Our target is a DNA-binding protein of the MmcQ/YjbR family, or possibly one domain of it.

Target sequence: MDARALNTAATSRAEELPGAERENPFGPEWDVYKVRGRVFLLVPLDGTGRITLKSHPDDAVALRETFADIVPGYHMNKKHWITLLPGDSLEEGLVTELVTESYLLVVEKLPRAQRPVDPDLFGRGPATDAAAPTA

Against it we have a minibinder of 91 residues, folded into three helices.

Starting binder: MSMRELLRARRRRRLARRRANGEEPDEAEISDPEEAAEAEREITKFLTAVLLEQLGRLIRENPGISDAEIEAFIAEYERNLAKFLAELRAQ

Here is the predicted structure of the unmutated complex.
Amino acid sequence: MDARALNTAATSRAEELPGAERENPFGPEWDVYKVRGRVFLLVPLDGTGRITLKSHPDDAVALRETFADIVPGYHMNKKHWITLLPGDSLEEGLVTELVTESYLLVVEKLPRAQRPVDPDLFGRGPATDAAAPTA
Amino acid sequence: MSMRELLRARRRRRLARRRANGEEPDEAEISDPEEAAEAEREITKFLTAVLLEQLGRLIRENPGISDAEIEAFIAEYERNLAKFLAELRAQ
Repeated sequence: MDARALNTAATSRAEELPGAERENPFGPEWDVYKVRGRVFLLVPLDGTGRITLKSHPDDAVALRETFADIVPGYHMNKKHWITLLPGDSLEEGLVTELVTESYLLVVEKLPRAQRPVDPDLFGRGPATDAAAPTA
Repeated sequence: MSMRELLRARRRRRLARRRANGEEPDEAEISDPEEAAEAEREITKFLTAVLLEQLGRLIRENPGISDAEIEAFIAEYERNLAKFLAELRAQ
């Protein structure tokens, strides 16, 4: 994916997520996405495509080992954050999933009363509920 | 199995294990103060690094820039950072 496609995939998904808020606190170069005061996605607007998001530590290791375009989090705790780069190893579906996973990692740490969604059920959606009998 | 399916399966297993072990953060009535402080430190560190990169570029692209102009840029950035952090705390 080129940088524009990477940014579009990440931001389009983030803007669909319930309770997600976009802020541009530092001018035109970065968008910050948060839910209930917790940041889950950092989007550069300078064309570099360094999409930075949270990942569970075990997943972060596996992702960085599997994909050439996934590196340790840009200026973030490398245990909990990864950075997605433009290149040939990432597909839109994976980018969308990683944004959703970052959001859910934040949501699952919120008090239950503050959660916009149930982190066990979200991401399946009504379109995927056909798997319920075999789950 | 696709990487997407693997990530979903891993998350579900983690949440189920936490429930079985009684390690649910869901029982908290308010946000964990240490978790909130850590989240704030992480984003502050990121945004400080961004300031330094933006400042470095500003100076390189404007060789005649004055100290006063540099100080005004930093001051505005710091005001925006303080406002942003205050909004996060208000959640």

The site has two sides. One is largely helical and acidic, with the target's Asp59, Glu97, Glu101 and Glu108, and it faces the binder's arginine-rich first helix. The other is made of loops and strands, with the target's Phe26, Trp30, Tyr74 and His75, and it receives the second and third helices.

All structures here are computed, and all outcomes rest on predictions of the interface, not on measured affinities. Each step makes one substitution in the running best, initially the starting binder, and is compared with it.

## Step 1: Arg11

We begin in the binder's first helix, with tryptophan in place of Arg11, and the variant ranks lower. The arginine forms a salt bridge with the target's Glu101 and lies against Leu104. Tryptophan gives up those partners and leans on the target's Arg124. Elsewhere, the binder's Arg4 loses a hydrogen bond and its Glu35 a salt bridge. A neutral ring is probably a poor exchange for a positive charge on this acidic surface.

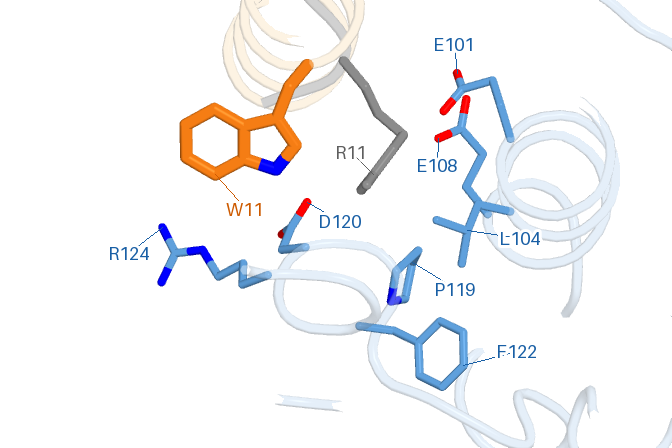
Tryptophan (orange) in place of Arg11 (gray), with target residues in blue, including Glu101, Leu104 and Arg124. Each close-up shows one of several predicted models, with close polar atoms joined by dashes; only those that persist from model to model count as bonds in the text.

## Step 2: Ala9

With glutamate in place of Ala9, in the same helix, predicted binding is about unchanged. Neither side chain has a lasting contact with the target, which may be why a negative charge is tolerated here. A backbone hydrogen bond appears between the binder's Glu29 and the target's Gln114, without evident benefit. We keep the alanine.

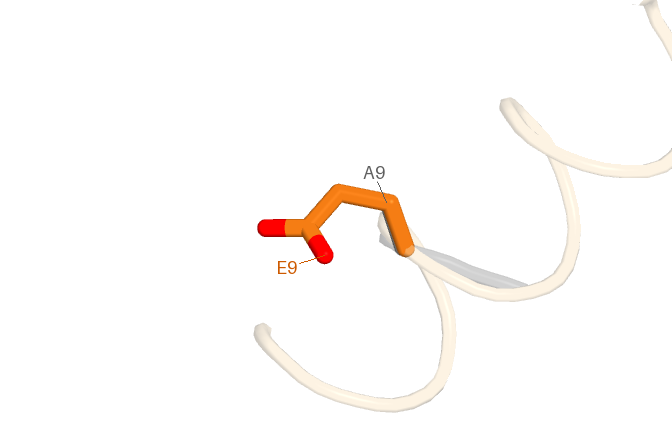
Glutamate in place of Ala9, with no target residue near enough to draw.

## Step 3: Phe73

Over in the third helix, tyrosine in place of Phe73 comes out roughly level in the prediction. The substitution adds a hydroxyl to a ring that does not steadily engage the target, and the hydroxyl finds no target partner either. Phenylalanine stays.

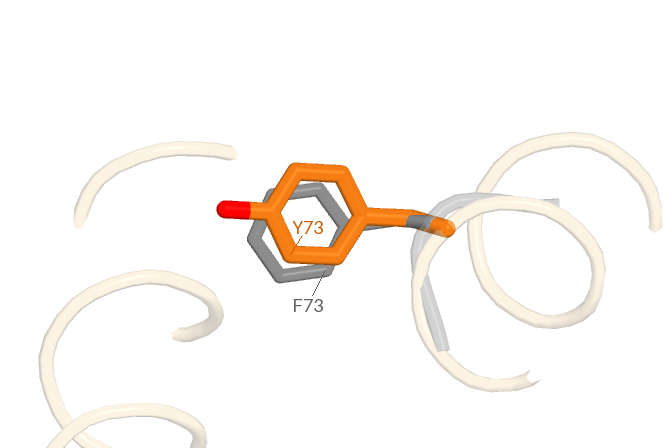
Tyrosine in place of Phe73, too far from the target for any of its residues to appear.

## Step 4: Asp67

Alanine in place of Asp67, also in the third helix, ranks about the same as the running best. This time we remove a negative charge, but again at a position with no persistent target contact before or after. The running best is still the starting binder.

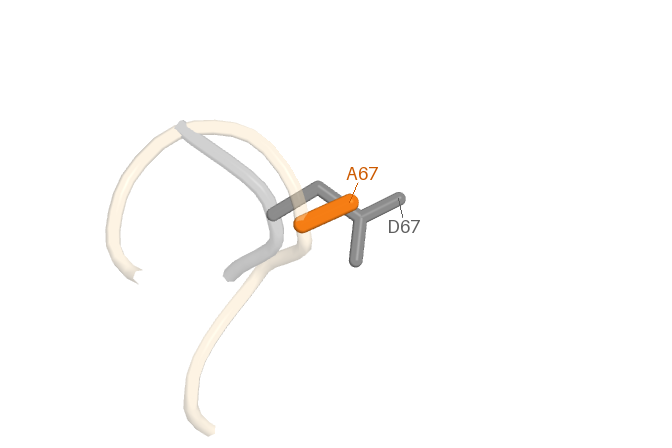
Alanine in place of Asp67, with no target residue within drawing distance.

## Step 5: Glu42

Now to the second helix, where tryptophan in place of Glu42 has a negative predicted effect. The glutamate hydrogen-bonds to the target's Trp81, whereas the new ring rests against the target's Pro44 and Arg50, and the binder shifts. New contacts form, including a salt bridge from binder Arg14 to target Glu101, but the binder's Glu35 and Ile43 lose the target's Lys109 and Val39, respectively. The lost polar contact and the added bulk may both contribute.

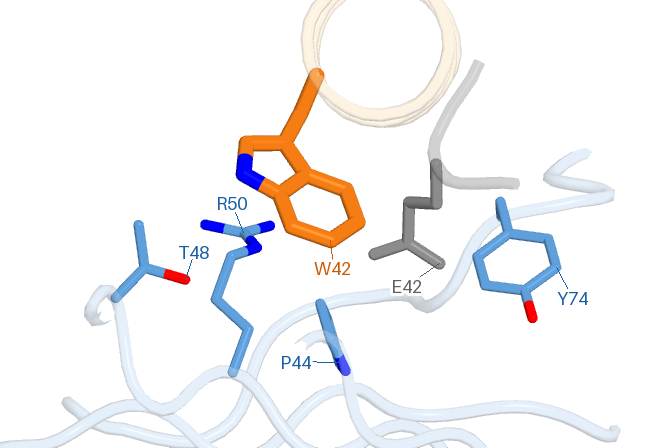
Tryptophan in place of Glu42, with the old binder laid onto the new pose near the target's Pro44, Arg50 and Tyr74.

## Step 6: Arg14

Histidine in place of Arg14, in the first helix, makes the design less likely to bind, by the model. Both side chains sit against the target's His56, and histidine even adds a hydrogen bond to the target's Glu108, so the contacts alone don't explain the result. One possibility is charge: histidine is mostly neutral, and the neighbourhood is acidic.

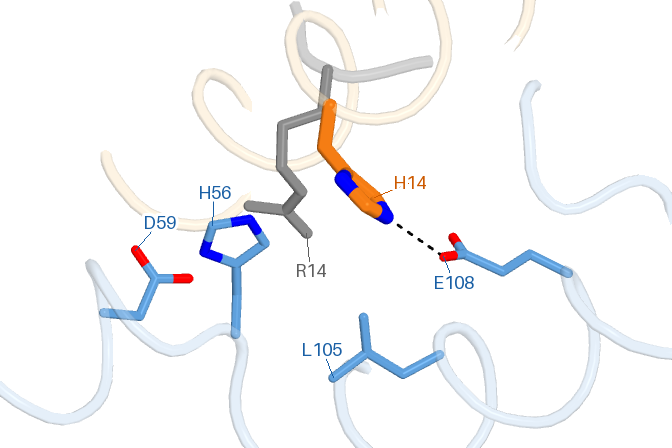
Histidine in place of Arg14, with the target's His56, Asp59, Leu105 and Glu108.

## Step 7: Glu87

Near the end of the third helix, phenylalanine in place of Glu87 comes out behind in the prediction. The glutamate sits close to a like charge, the target's Glu23. Phenylalanine removes that apparent repulsion and lies against the target's Glu23 and Lys34, so the contacts offer no clear cause. Perhaps an oily ring is ill suited to such charged surroundings.

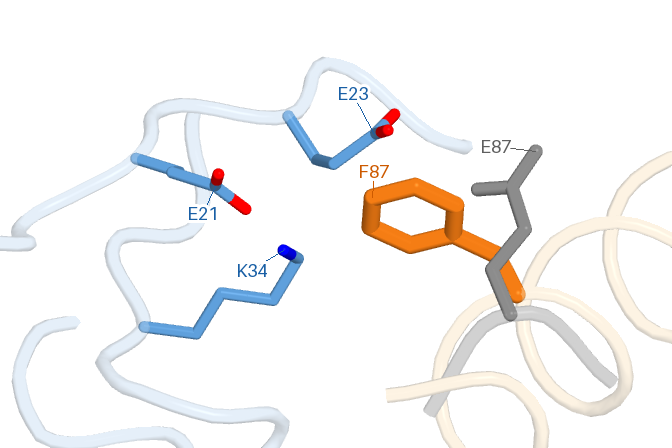
Phenylalanine in place of Glu87, beside the target's Glu21, Glu23 and Lys34.

## Step 8: Leu88

One position along, phenylalanine in place of Leu88 reduces predicted binding. Leucine fits against the target's Lys34 and Gly37, while phenylalanine leaves them for Arg38. The binder's Glu42 also settles against the target's Trp81. Since leucine and phenylalanine are both hydrophobic, the difference probably lies in size and shape.

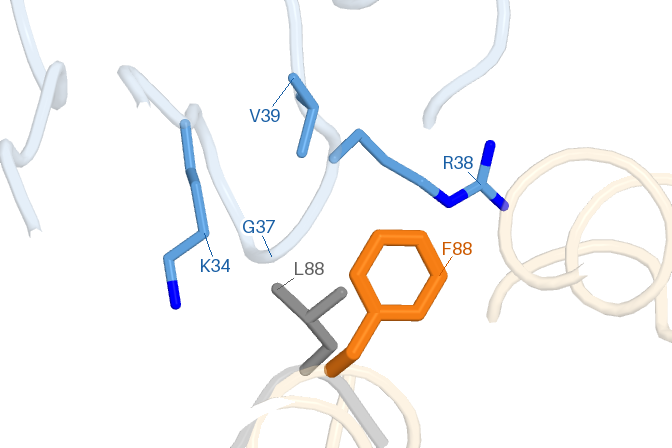
Phenylalanine in place of Leu88, with the target's Lys34, Gly37, Arg38 and Val39.

## Step 9: Gln54

Arginine in place of Gln54, in the second helix, leaves the ranking much as it was. Glutamine touches the target's Glu29 and hydrogen-bonds to it. Arginine makes a salt bridge there and a hydrogen bond to the backbone of the target's Phe26. A salt bridge need not be an upgrade, since pairing charges costs them some of their contact with water. We keep the glutamine.

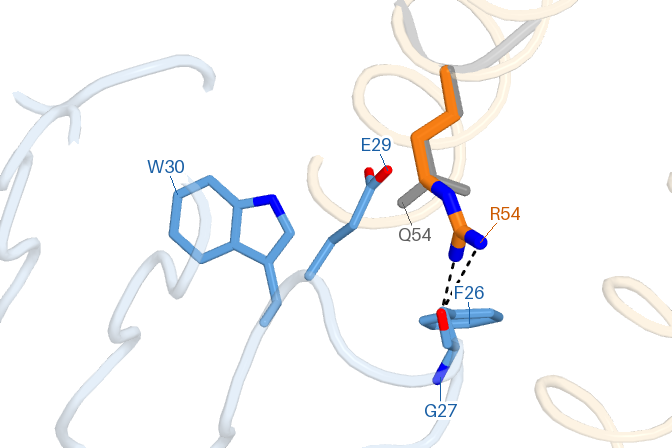
Arginine in place of Gln54, near the target's Phe26, Glu29 and Trp30.

## Step 10: Arg11

Back in the first helix, we put valine in place of Arg11, and the predicted effect is negative. The short side chain keeps no steady hold on the target, so the bridge to Glu101 and the contact with Leu104 disappear. The binder's Met3 and Arg4 also lose part of their footing. A large neutral residue and a small one have now both fallen behind here, which suggests that arginine's charge and reach matter.

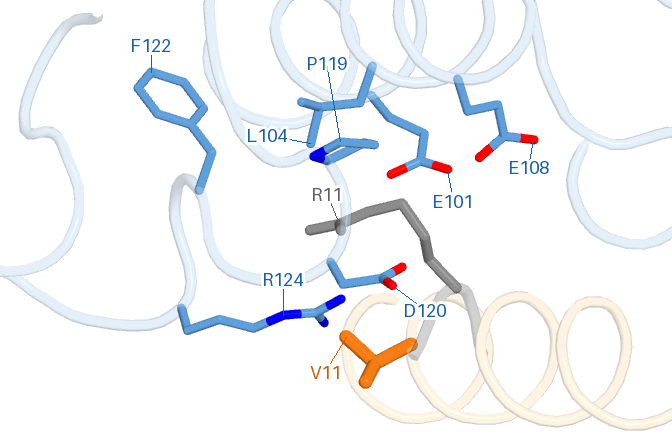
Valine in place of Arg11, with target residues including Glu101, Leu104 and Glu108.

## Step 11: Glu42

Leucine in place of Glu42, in the second helix, ranks far lower. The hydrogen bond to the target's Trp81 is gone, and leucine finds no stable partner. The binder moves: its Phe46 leaves the target's Leu42 and meets Arg50, and its Glu35 and Ile43 again lose their contacts, although its Leu47 and Phe84 gain aromatic neighbours. Leucine is much smaller than tryptophan, so lost polarity looks a likelier common cause than bulk.

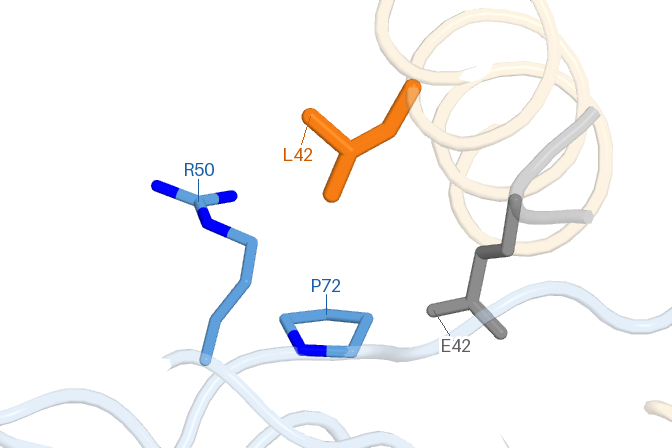
Leucine in place of Glu42, with the old binder laid onto the new pose near the target's Arg50 and Pro72.

## Step 12: Phe46

A turn further along, methionine in place of Phe46 makes no clear difference to predicted binding. The ring touches the target's Trp30, Leu42, Tyr74 and Met76, of which methionine retains Trp30 and Tyr74. The pose shifts too, and the binder's Ser31, Glu35 and Ala36 find the target's loop from Met76 to Lys78. Gains may be balancing losses, and the substitution is not carried forward.

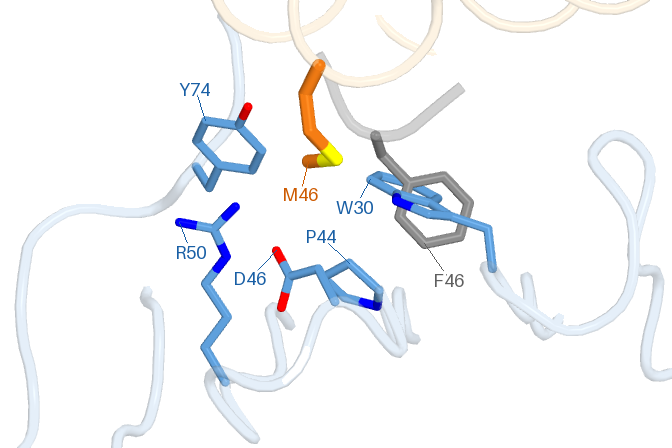
Methionine in place of Phe46, with the old binder laid onto the new pose near the target's Trp30, Arg50 and Tyr74.

## Step 13: Asp26

In the loop after the first helix, valine in place of Asp26 comes out ahead in the prediction and gives us a new running best. Aspartate has a salt bridge to the target's Arg112, while valine has no steady target contact, so the benefit is presumably indirect.

The binder settles into a different pose. Its Arg11 gains a salt bridge to the target's Glu108, its Glu23 takes over the pairing with Arg112, and its Glu29 hydrogen-bonds to the target's His56. Meanwhile the binder's Glu35, Ile43 and Phe46 let go of the target's Lys109, Val39 and Leu42, respectively. We cannot credit any single contact, but this is the arrangement we now build on.

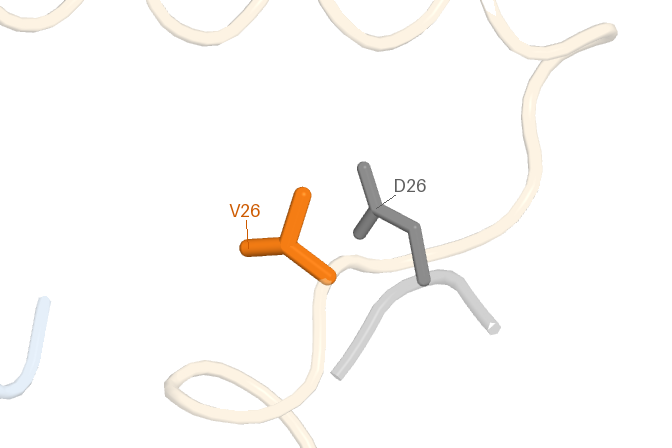
Valine in place of Asp26, with the old binder laid onto the new pose and no target residue close enough to show.

## Step 14: Gln54

On this new background, asparagine in place of Gln54 ranks about level. The glutamine, in the second helix, now hydrogen-bonds to the backbone of the target's Phe26, and the shorter amide does the same. Length seems to matter little while that bond survives. Glutamine stays.

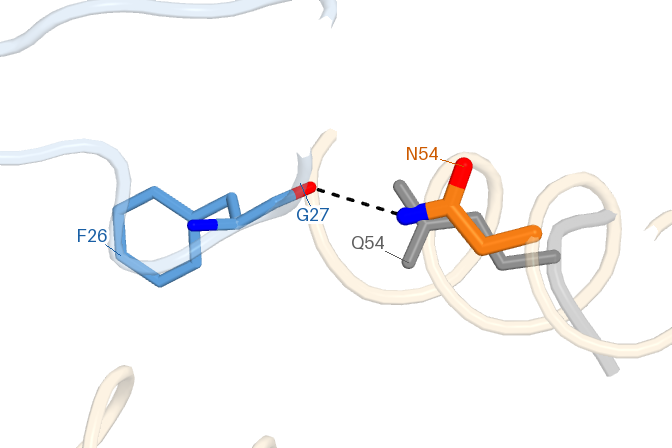
Asparagine in place of Gln54, beside the target's Phe26 and Gly27.

## Step 15: Glu42

With lysine in place of Glu42, in the same helix, predicted binding is reduced. In the current pose the glutamate lies against the target's His75, hydrogen-bonds to its backbone and forms a salt bridge with the target's Lys78. Lysine loses all of this and sets a positive charge beside Lys78. Aromatic, aliphatic and basic replacements have each fallen behind, pointing to a preference for the carboxylate in either pose.

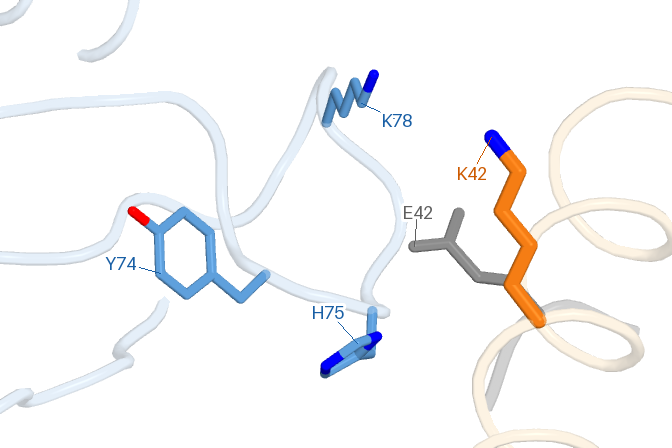
Lysine in place of Glu42, with the target's Tyr74, His75 and Lys78.

## Step 16: Val50

Tryptophan in place of Val50, still in the second helix, has a roughly neutral predicted effect. Valine only grazes the target's Phe26. Tryptophan reaches the target's Phe26 and Glu29 and hydrogen-bonds to the Phe26 backbone, but the binder's Gln54 loses its own bond to that backbone. It looks like an even trade, and we keep the valine.

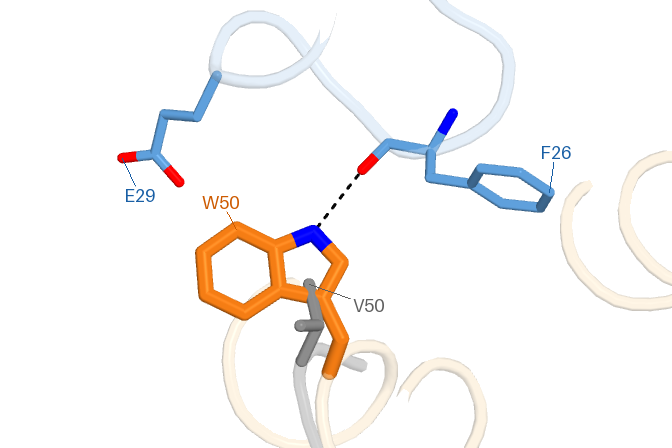
Tryptophan in place of Val50, next to the target's Phe26 and Glu29.

## Step 17: Ile43

Threonine in place of Ile43, in the second helix, makes the design more likely to bind, by the model, and it joins Val26 in the running best. Isoleucine rests against the target's His75 and Met76. Threonine, smaller and bearing a hydroxyl, hydrogen-bonds to the backbone of His75.

Nearby, the binder's Phe46 gains contact with the target's Glu29 and Tyr74, and its Val50 also meets that glutamate. Salt bridges are lost from binder Glu23 to target Arg112 and from binder Arg57 to target Glu29. The new hydrogen bond and a closer fit of the helix plausibly outweigh them.

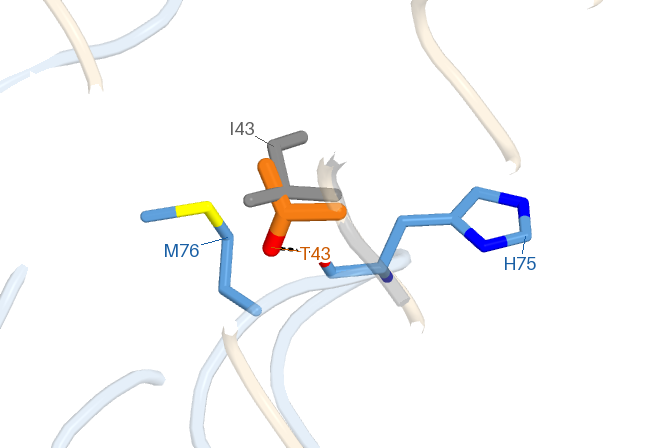
Threonine in place of Ile43, beside the target's His75 and Met76.

## Step 18: Gln54

Further along that helix, isoleucine in place of Gln54 ranks lower. Its side chain cannot hydrogen-bond to the backbone of the target's Phe26, and it merely brushes that residue and Glu29. The binder's Glu42 loses a hydrogen bond to the target's His75, and its Phe46 loses the contacts it has just gained. The salt bridges lost in the previous step return, but do not rescue the ranking. Since arginine and asparagine were tolerated in earlier backgrounds, this position seems to want a hydrogen-bond donor.

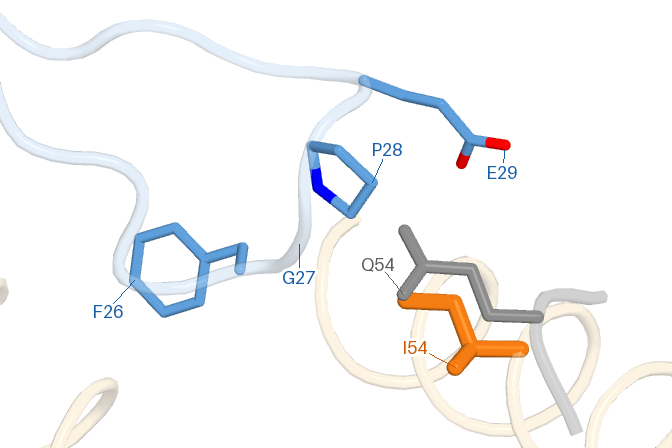
Isoleucine in place of Gln54, with the target's Phe26, Gly27, Pro28 and Glu29.

## Step 19: Glu87

Leucine in place of Glu87, in the third helix, comes out far behind in the prediction. In the running best, the glutamate lies against the target's Lys34 and forms a salt bridge with it. With leucine, the model cannot place the binder reliably, so we have no new contacts to interpret. Losing the charge pair is a plausible cause, and the earlier phenylalanine, in another pose, also suggests that hydrophobic residues suit this spot poorly.

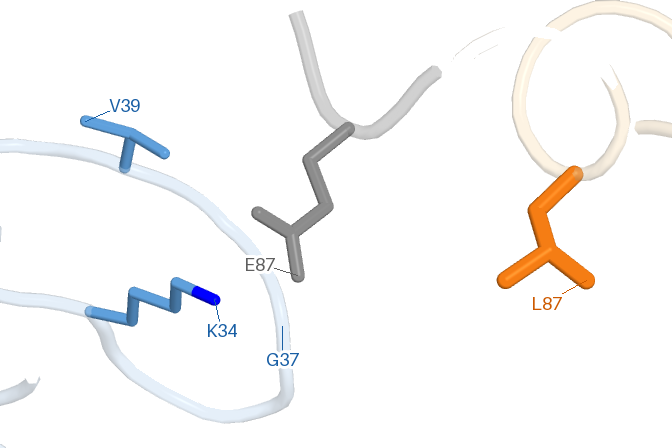
Leucine in place of Glu87, with the variant laid onto the earlier design's pose near the target's Lys34, Gly37 and Val39.

## The resulting design

The best design overall carries valine in place of Asp26 and threonine in place of Ile43. It ranks far higher than the starting binder, and its interface is predicted with confidence.

Final binder: MSMRELLRARRRRRLARRRANGEEPVEAEISDPEEAAEAERETTKFLTAVLLEQLGRLIRENPGISDAEIEAFIAEYERNLAKFLAELRAQ

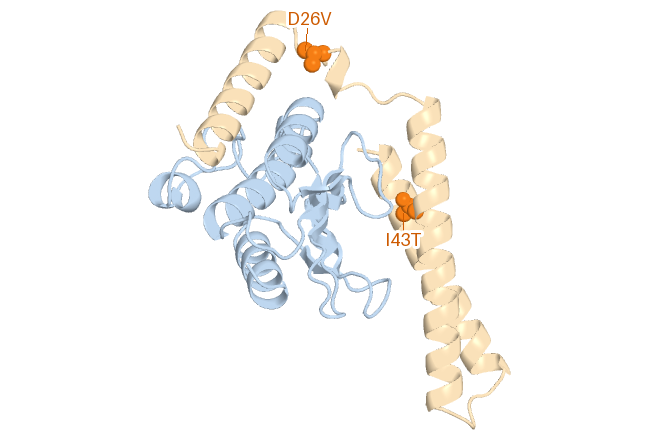
The whole final complex, with the target pale blue, the binder pale orange, and the binder's Val26 and Thr43 side chains as orange spheres.

So what does this target want from a binder? On its acidic side, the predictions favor long, positive side chains. The binder's Arg11 pairs with the target's Glu101 and Glu108, its Arg14 also pairs with Glu108, and every replacement tried at either position ranks lower. The neighbouring arginines make further salt bridges, though they are untested.

On the other side, the predictions favor a hydrophobic centre with well-matched polar residues around it. The binder's Phe46, Leu47, Tyr77, Leu81, Phe84 and Leu88 cover the patch around the target's Phe26, Trp30 and Met76. Of these, only positions 46 and 88 are tested, both in the starting binder: methionine is tolerated at 46, and leucine is preferred to phenylalanine at 88. Around that centre, the model prefers glutamates at binder positions 42 and 87, facing the target's Lys78 and Lys34. It also favors threonine at 43 and a hydrogen-bond donor at 54, reaching the target's backbone at His75 and Phe26. In the binder's loop, valine is preferred to aspartate at 26, apparently through its effect on the pose.

What the predictions warn against is replacing those arginines, glutamates or the donor at 54 with hydrophobic side chains, or reversing the charge at 42. They show little to gain from the substitutions tried at 9, 67 and 73, which have no steady contact with the target.